The binder covered a surface made of one helix, a neighbouring strand and nearby loops. That surface belonged to a bacterial protein annotated as a predicted endonuclease, distantly related to archaeal Holliday junction resolvase.

Target sequence: MSNFELQEKAVKAATRFIERKGYELLEAGWTSPEGTRIDLVANDEDTLVFIDVTATEYGEGGFEGGKVKRSDLEIAAASWLAGNSPDGEIQVRFDIIDMLVVSADRALLRHHINAFSCGVE

Starting binder, a nanobody of 118 residues: QVQLVETGGGLVQPGGSLKLSCAASGSILDFIIMGWYRQAPGKQRELVATMLFKYIVNSEDSVKGRFTISRDNAKNTVYLQMNSLKPEDTAVYYCNALSKKDLGYYYWGQGTQVTVSS

In silico complex, binder last:
């Protein structure tokens, strides 16, 4: 399976996952003018969540914790907000969803809420 | 060129408060991202708080409820209100900013020292 096909399937699975958690999906597969992707944009109640989805095949290195730097996701999020400025008192959050594909029909998923709050760039 | 200048640091007792200011100078006025970072001796620089336009990014529990970021676009200034200070908050505090005119390039201030000690 190509990396593009793996990523597309991962984003679809992550979408189903967050919708089951009660998130409202706003975007899937959005690309900023700078070329940085936002895999998912969603509302978690009054919080606007920008989500990076990472997928790897089992035995390739385990969970990786995300593929994008915080600064790149910040720039992409700012670009999205410039075109989609929500009203009201909205907080912003950055999450990571890691997926390990164990077999054709099985994947392990971890959702890292607020994943960059303690990191440096 | 753009210059970011932090002010408001100093020595304060535990439980005290400080308000940091970061004023931008130069020809660039449209910052879309402004934030505060800190670096304690022997540690890596860490994020304290960020604003994307008017939107505050959620922070970790270590400073949650104690530190509040705000900005005054008319003055091209970002603030960090620090309450209930602890010795663990001792660090050099840096502001940074991203302008839409220089996407992909963060400007950094020189830093201001905050020392929390009895």
């Amino acid at each position: 399976m190509s990396n593009f096909e793996l990523q597309e399937k991962a984003v679809k699975a992550a979408t189903r996952f967050i919708e089951r958690k009660g998130y409202e999906l706003l975007e899937a597969g959005w690309t900023s003018p700078e070329g940085t992707r936002i895999d998912l944009v969603a509302n978690d109640e009054d919080t606007l969540v920008f989500i990076d989805v990472t997928a790897t095949e089992y035995g390739e290195g385990g969970f990786e914790g995300g593929k994008v730097k915080r600064s790149d996701l910040e720039i992409a999020a700012a670009s999205w907000l410039a075109g989609n400025s929500p009203d009201g008192e909205i907080q912003v959050r950055f999450d990571i969803i890691d997926m390990l594909v164990v077999s054709a029909d099985r994947a392990l998923l971890r959702h890292h809420i607020n994943a960059f709050s303690c990191g440096v760039e | 060129q753009v210059q970011l200048v932090e002010t408001g640091g100093g020595l304060v007792q535990p439980g005290g408060s400080l308000k940091l200011s970061c004023a931008a100078s130069g020809s660039i006025l449209d910052f879309i991202i402004m934030g505060w970072y800190r670096q304690a001796p022997g540690k890596q620089r860490e994020l304290v708080a960020t604003m994307l336009f008017k939107y505050i990014v959620n922070s970790e529990d270590s400073v949650k409820g104690r530190f509040t970021i705000s900005r005054d676009n008319a003055k091209n200034t970002v603030y960090l209100q620090m309450n209930s200070l602890k010795p663990e908050d001792t660090a050099v505090y840096y502001c940074n900013a991203l302008s839409k005119k220089d996407l992909g390039y963060y400007y950094w201030g020189q830093g201001t020292q905050v020392t929390v000690s009895s």

All structures and outcomes here were computed, and none was tested by experiment. Numbering runs sequentially along each chain and follows no antibody scheme.

At the start, the binder's CDR2 made most of the contacts. Its L52, F53, Y55 and V57 lay against a largely nonpolar patch between the target's helix and strand, while the backbones of I56 and N58 hydrogen-bonded to target V92. From CDR3, L98 and Y106 reached the helix. Each variant was built from the best design so far, called the parent sequence, and compared with it.

In the prediction, the replacements T50P, V57T and S59R together made the binder far less sticky toward the target. No reliable binding position emerged. Binder T50 and S59 had only grazed the target, whereas V57 had rested on target V92 and F94. Threonine put a hydroxyl into that greasy contact, and proline may have distorted the binder's strand, but the three effects could not be separated.

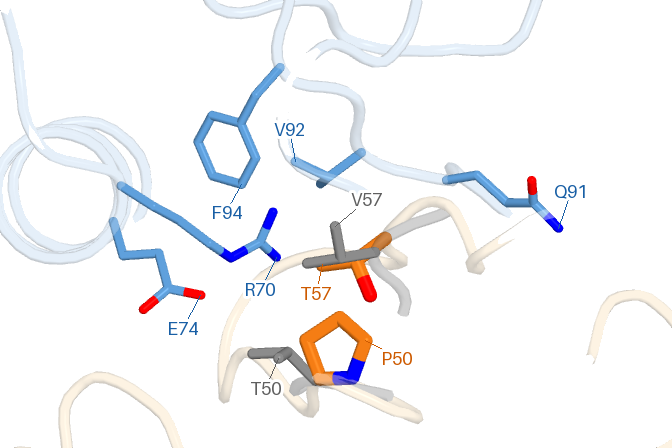
V57T and T50P are laid onto the parent's pose near target R70, E74, V92 and F94, with old side chains gray, new ones orange and target residues blue. Only one of the repeated predictions is pictured each time, with dashes for its possible hydrogen bonds; the discussion ignores those that don't recur across predictions.

Against the parent sequence, the L52V and V57L variant lost heavily on predicted affinity. Binder L52 had touched target A77, L81 and F94, sharing F94 with V57, and the variant could not be placed with confidence. Both replacements were hydrophobic, which suggested that size and shape also mattered here.

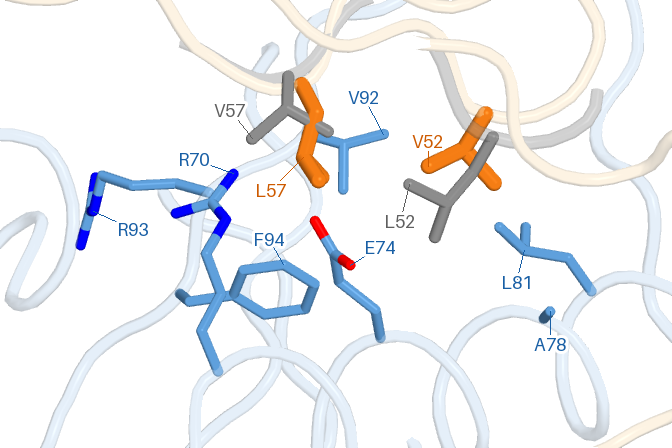
L52V and V57L are shown with target A78, L81, V92 and F94.

The computed verdict on S59F was probably a loss in affinity. The binder's serine had brushed target N114 and S117, and phenylalanine brushed only N114, so the ring found little to lie against. Binder Y37 and N96 gained hydrogen bonds to target R70, but binder Y55 lost its bond to the backbone of target P86, perhaps a poor exchange.

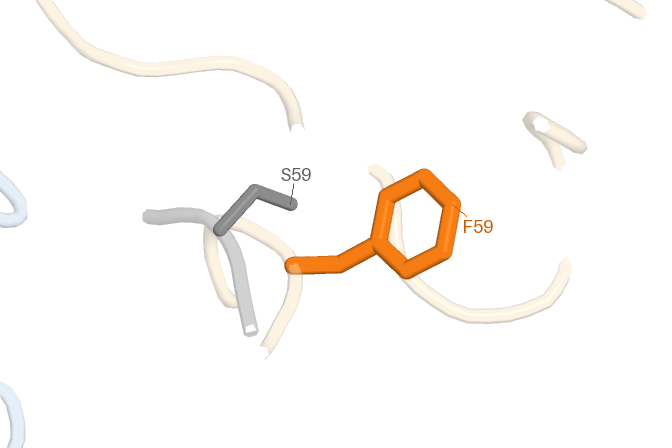
S59F is shown with no target residue close enough to be drawn.

The binder with I56V and L103G was expected to bind much less avidly than the parent sequence. Binder I56 had held target V92 through its backbone, which valine could also do, and L103 had scarcely reached target E34. These contacts did not explain why the model no longer found a convincing complex.

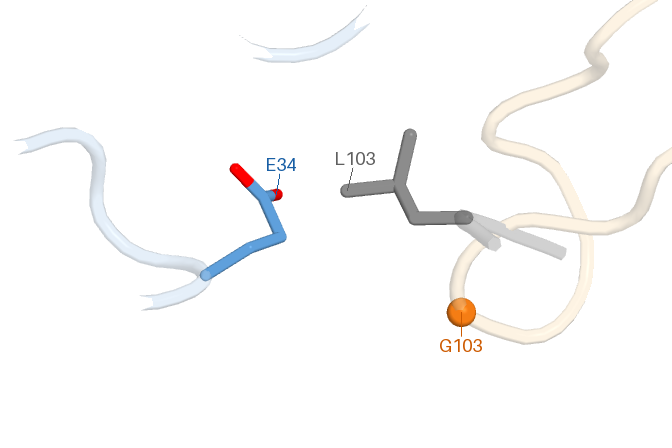
L103G is laid onto the parent's pose beside target E34.

The F53P variant's modelled affinity was far lower than the parent's. The binder's phenylalanine had covered A78, L81 and A82 on the target helix, and with proline no dependable pose remained. Proline offers less reach and restricts the backbone, so it may have both uncovered the patch and bent CDR2.

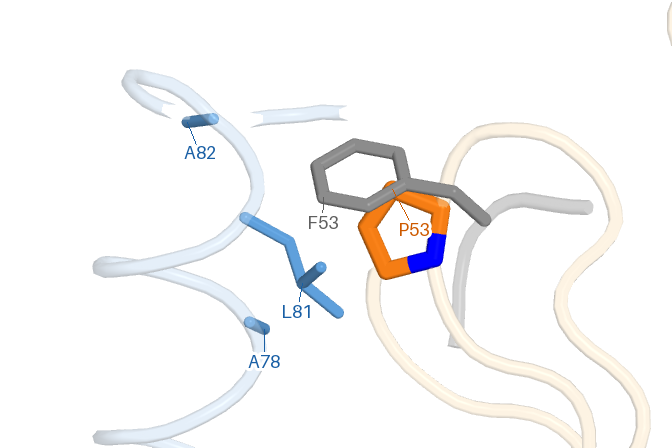
F53P is shown with target A78, L81 and A82.

V57A with Y106D left the binder much less sticky in the calculation, and its placement became uncertain. Alanine was probably too short to replace V57 against target V92 and F94. Binder Y106 had leaned on target S71 and hydrogen-bonded to E74, a glutamate that aspartate would tend to repel. Either replacement could have been responsible.

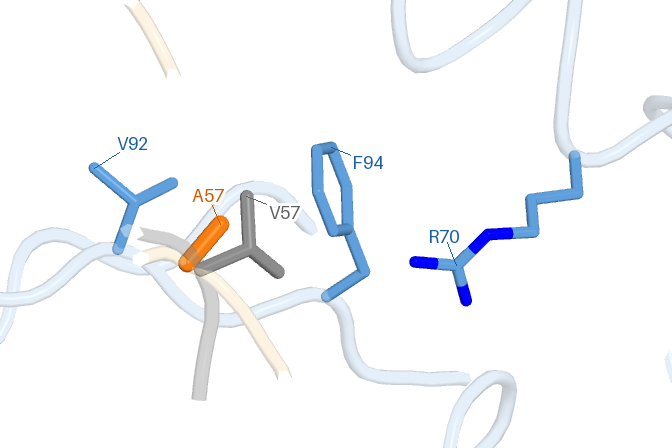
V57A is shown with target R70, V92 and F94.

The L52K variant lost to the parent sequence by a wide margin on predicted affinity. Leucine had nestled against target A77, L81 and F94, while the lysine version had no trustworthy fit. Burying a charge among nonpolar groups means stripping away its water, a likely reason for the loss.

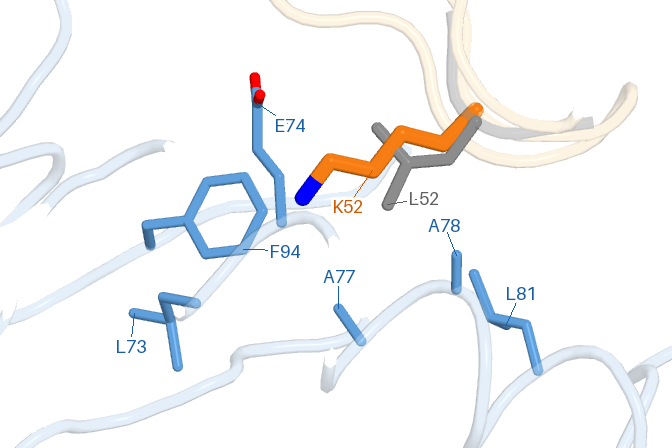
L52K is laid onto the parent's pose among target E74, A77, L81 and F94.

For F53Y, K54M and N58Y together, the prediction read as a probable loss in affinity. Binder Y53 kept only target A78 of its three helix partners, and M54 gave up a faint contact with target P86. Y58 merely grazed target N114 and no longer made the backbone bond to V92. Binder I32 and Y37 picked up contacts, but these apparently could not offset the weakened pairing with the strand.

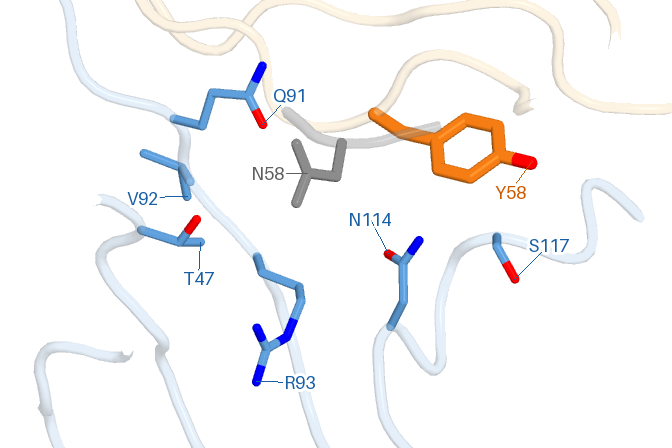
N58Y is shown with target Q91, V92, R93 and N114.

The binder with L98I was predicted to bind about as avidly as the parent sequence. Both isomers rested on target I75, suggesting that this CDR3 position was indifferent to their branching. Binder I32 and I33 gained contacts with target A78 and I75, respectively, without evident benefit, and the replacement was not kept.

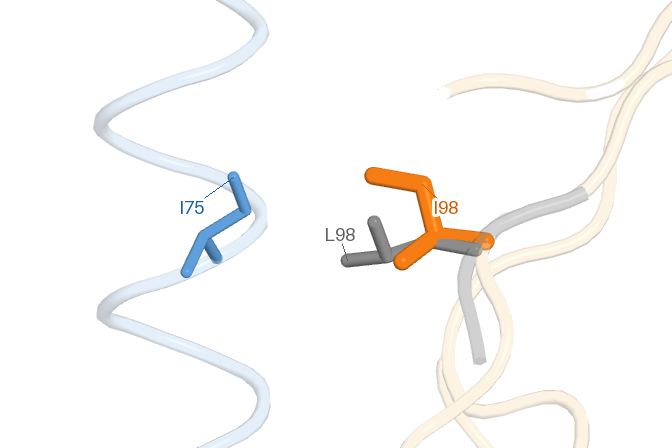
L98I is shown beside target I75.

Seemingly, the Y55M variant's computed affinity was much lower than the parent's. The binder's tyrosine had lain against target L81, P86, I90 and V92 and hydrogen-bonded to the backbone of P86. With methionine, the model could not settle on a complex. A flexible chain lacking both ring and hydroxyl was presumably unable to do either job as well.

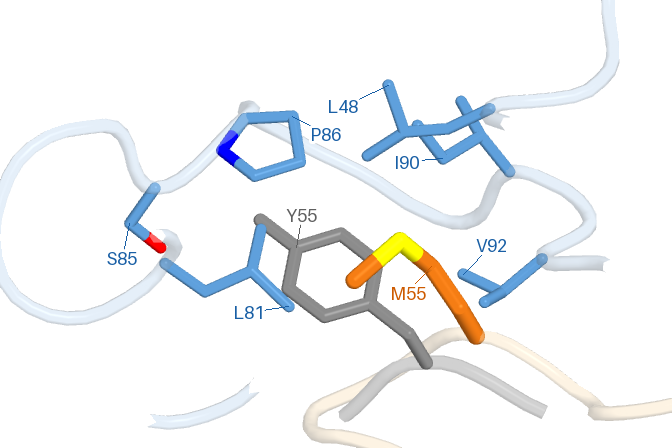
Y55M is shown with target L81, P86, I90 and V92.

Combining F53P, I56P and G104D made the modelled binder far less sticky, with no credible pose. F53P had already been enough for that alone. Proline at binder position 56 also lacks the amide hydrogen used in strand pairing, which may have compromised the bond to target V92. Binder G104 had only skimmed target I75, and the effect of aspartate there remained unknown.

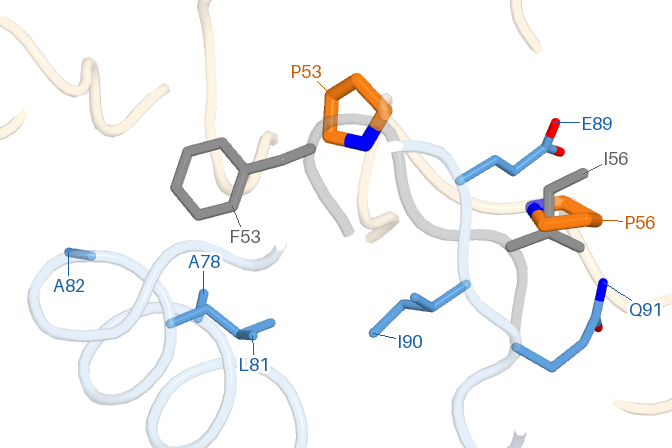
F53P and I56P are shown with target A78, L81, A82, I90 and Q91.

Against the parent sequence, the F53L variant won on predicted affinity. Leucine touched only target A78, where phenylalanine had also reached L81 and A82. Elsewhere, binder I32 settled onto target I75 and A78, and Y37 onto G119, while L98 left I75. A smaller nonpolar side chain may have let the binder sit better, although similar neighbouring gains had accompanied F53Y in a weaker variant. F53L was carried forward.

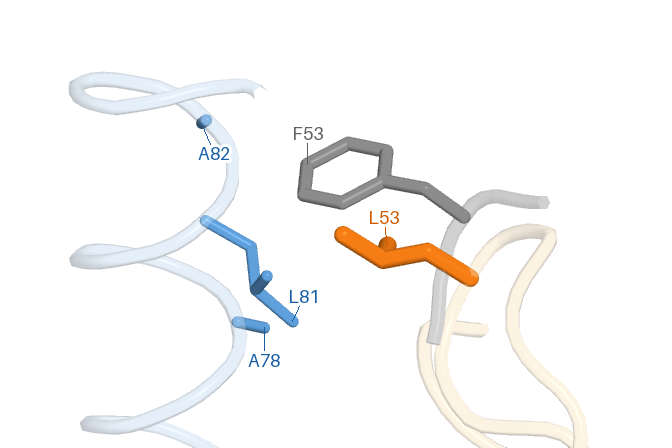
F53L is shown with target A78, L81 and A82.

The computed reading of K54R, I56T and N58D was probably a gain in affinity. Binder R54 lightly touched target P86, where lysine had held no steady contact, and T56 preserved the backbone bond to V92. D58 kept its own bond to V92 and its contact with target R93, but dropped the bonds to Q91 and N114 that N58 had made in this parent. A negative charge beside R93 may have helped.

The binder also shifted. Its T50 gained a hydrogen bond to target R70, and its I33 and L52 met I75 and E74, while I32, Y37 and L47 each lost a contact. No single replacement could be credited, and all three entered the parent sequence.

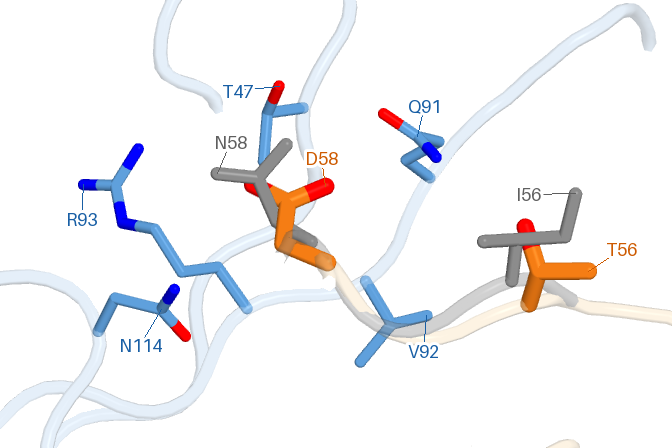
N58D and I56T are shown with target Q91, V92, R93 and N114.

The binder with L53W and R54N was expected to bind far less avidly than the parent sequence. In that parent, L53 lay on target L81 and A82, and R54 grazed P86. The variant had no well-defined placement. Tryptophan may have been too bulky against the helix, though the shortening at position 54 could also have contributed.

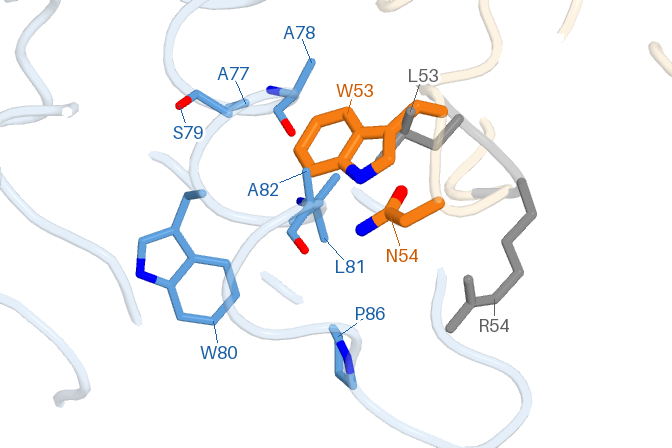
L53W and R54N are laid onto the parent's pose near target A78, L81, A82 and P86.

The V57I variant's predicted affinity fell far below the parent's. Isoleucine still touched target V92 and F94, and binder L52 even gained target A77, so the contacts alone did not account for the drop. One extra carbon may have crowded a snug site. Together with the threonine, leucine and alanine variants, this suggested a narrow preference for valine.

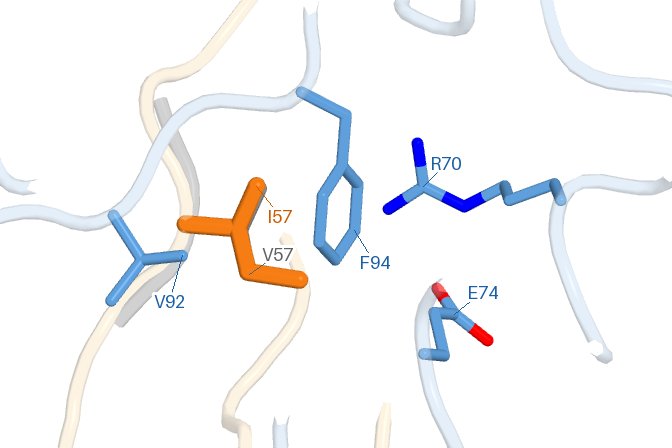
V57I is shown with target R70, E74, V92 and F94.

L52I with L98R rendered the binder stickier toward the target in the prediction. Binder I52 retained leucine's contacts with target E74, L81 and F94 and added A78. R98 left target I75 to rest on S71, hydrogen-bond to its backbone and form a salt bridge with E74. Binder Y106 lost its bond to E74, while L103 met target I75 and E60 met C118. Fuller nonpolar packing and a complementary charge were both plausible causes, and the pair was kept.

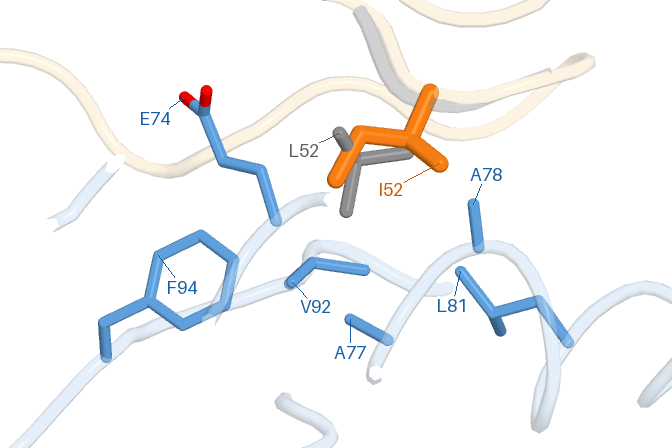
L52I is shown with target E74, A78, L81 and F94.

That variant was the best overall, carrying L52I, F53L, K54R, I56T, N58D and L98R. Its interface was modelled with confidence, and its predicted binding was far better than that of the starting design.

Final sequence: QVQLVETGGGLVQPGGSLKLSCAASGSILDFIIMGWYRQAPGKQRELVATMILRYTVDSEDSVKGRFTISRDNAKNTVYLQMNSLKPEDTAVYYCNARSKKDLGYYYWGQGTQVTVSS

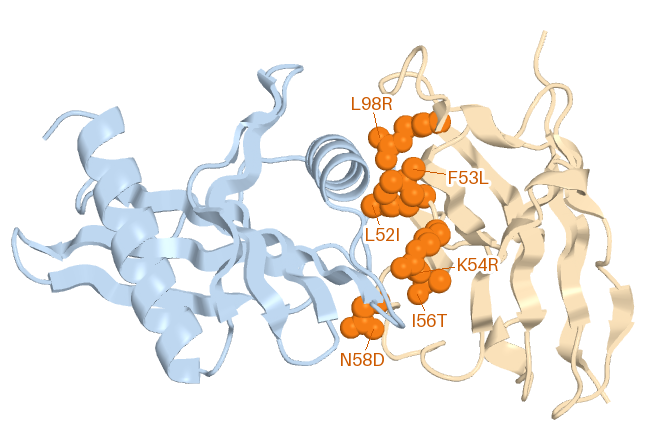
The whole final complex is shown with the target pale blue, the binder pale orange and the side chains that differ from the start as orange spheres.

Taken together, the predictions favored a closely fitted, nonpolar CDR2 over target A78, L81, V92 and F94. On the binder, that meant isoleucine or leucine at 52, leucine at 53, tyrosine at 55 and valine at 57. Positions 56 and 58 supplied backbone bonds to target V92 and accommodated threonine and aspartate. Around this core, the favored design placed arginine at 54 near the backbone of target P86 and G88, and arginine at 98 against target E74, though neither was tested alone.

The predictions argued against lysine at binder position 52, proline at 53, methionine at 55 and phenylalanine at 59. Tyrosine or tryptophan at 53 and tyrosine at 58 appeared only in weaker combinations. Every variant that replaced V57 fared much worse, even when the change was a single added carbon.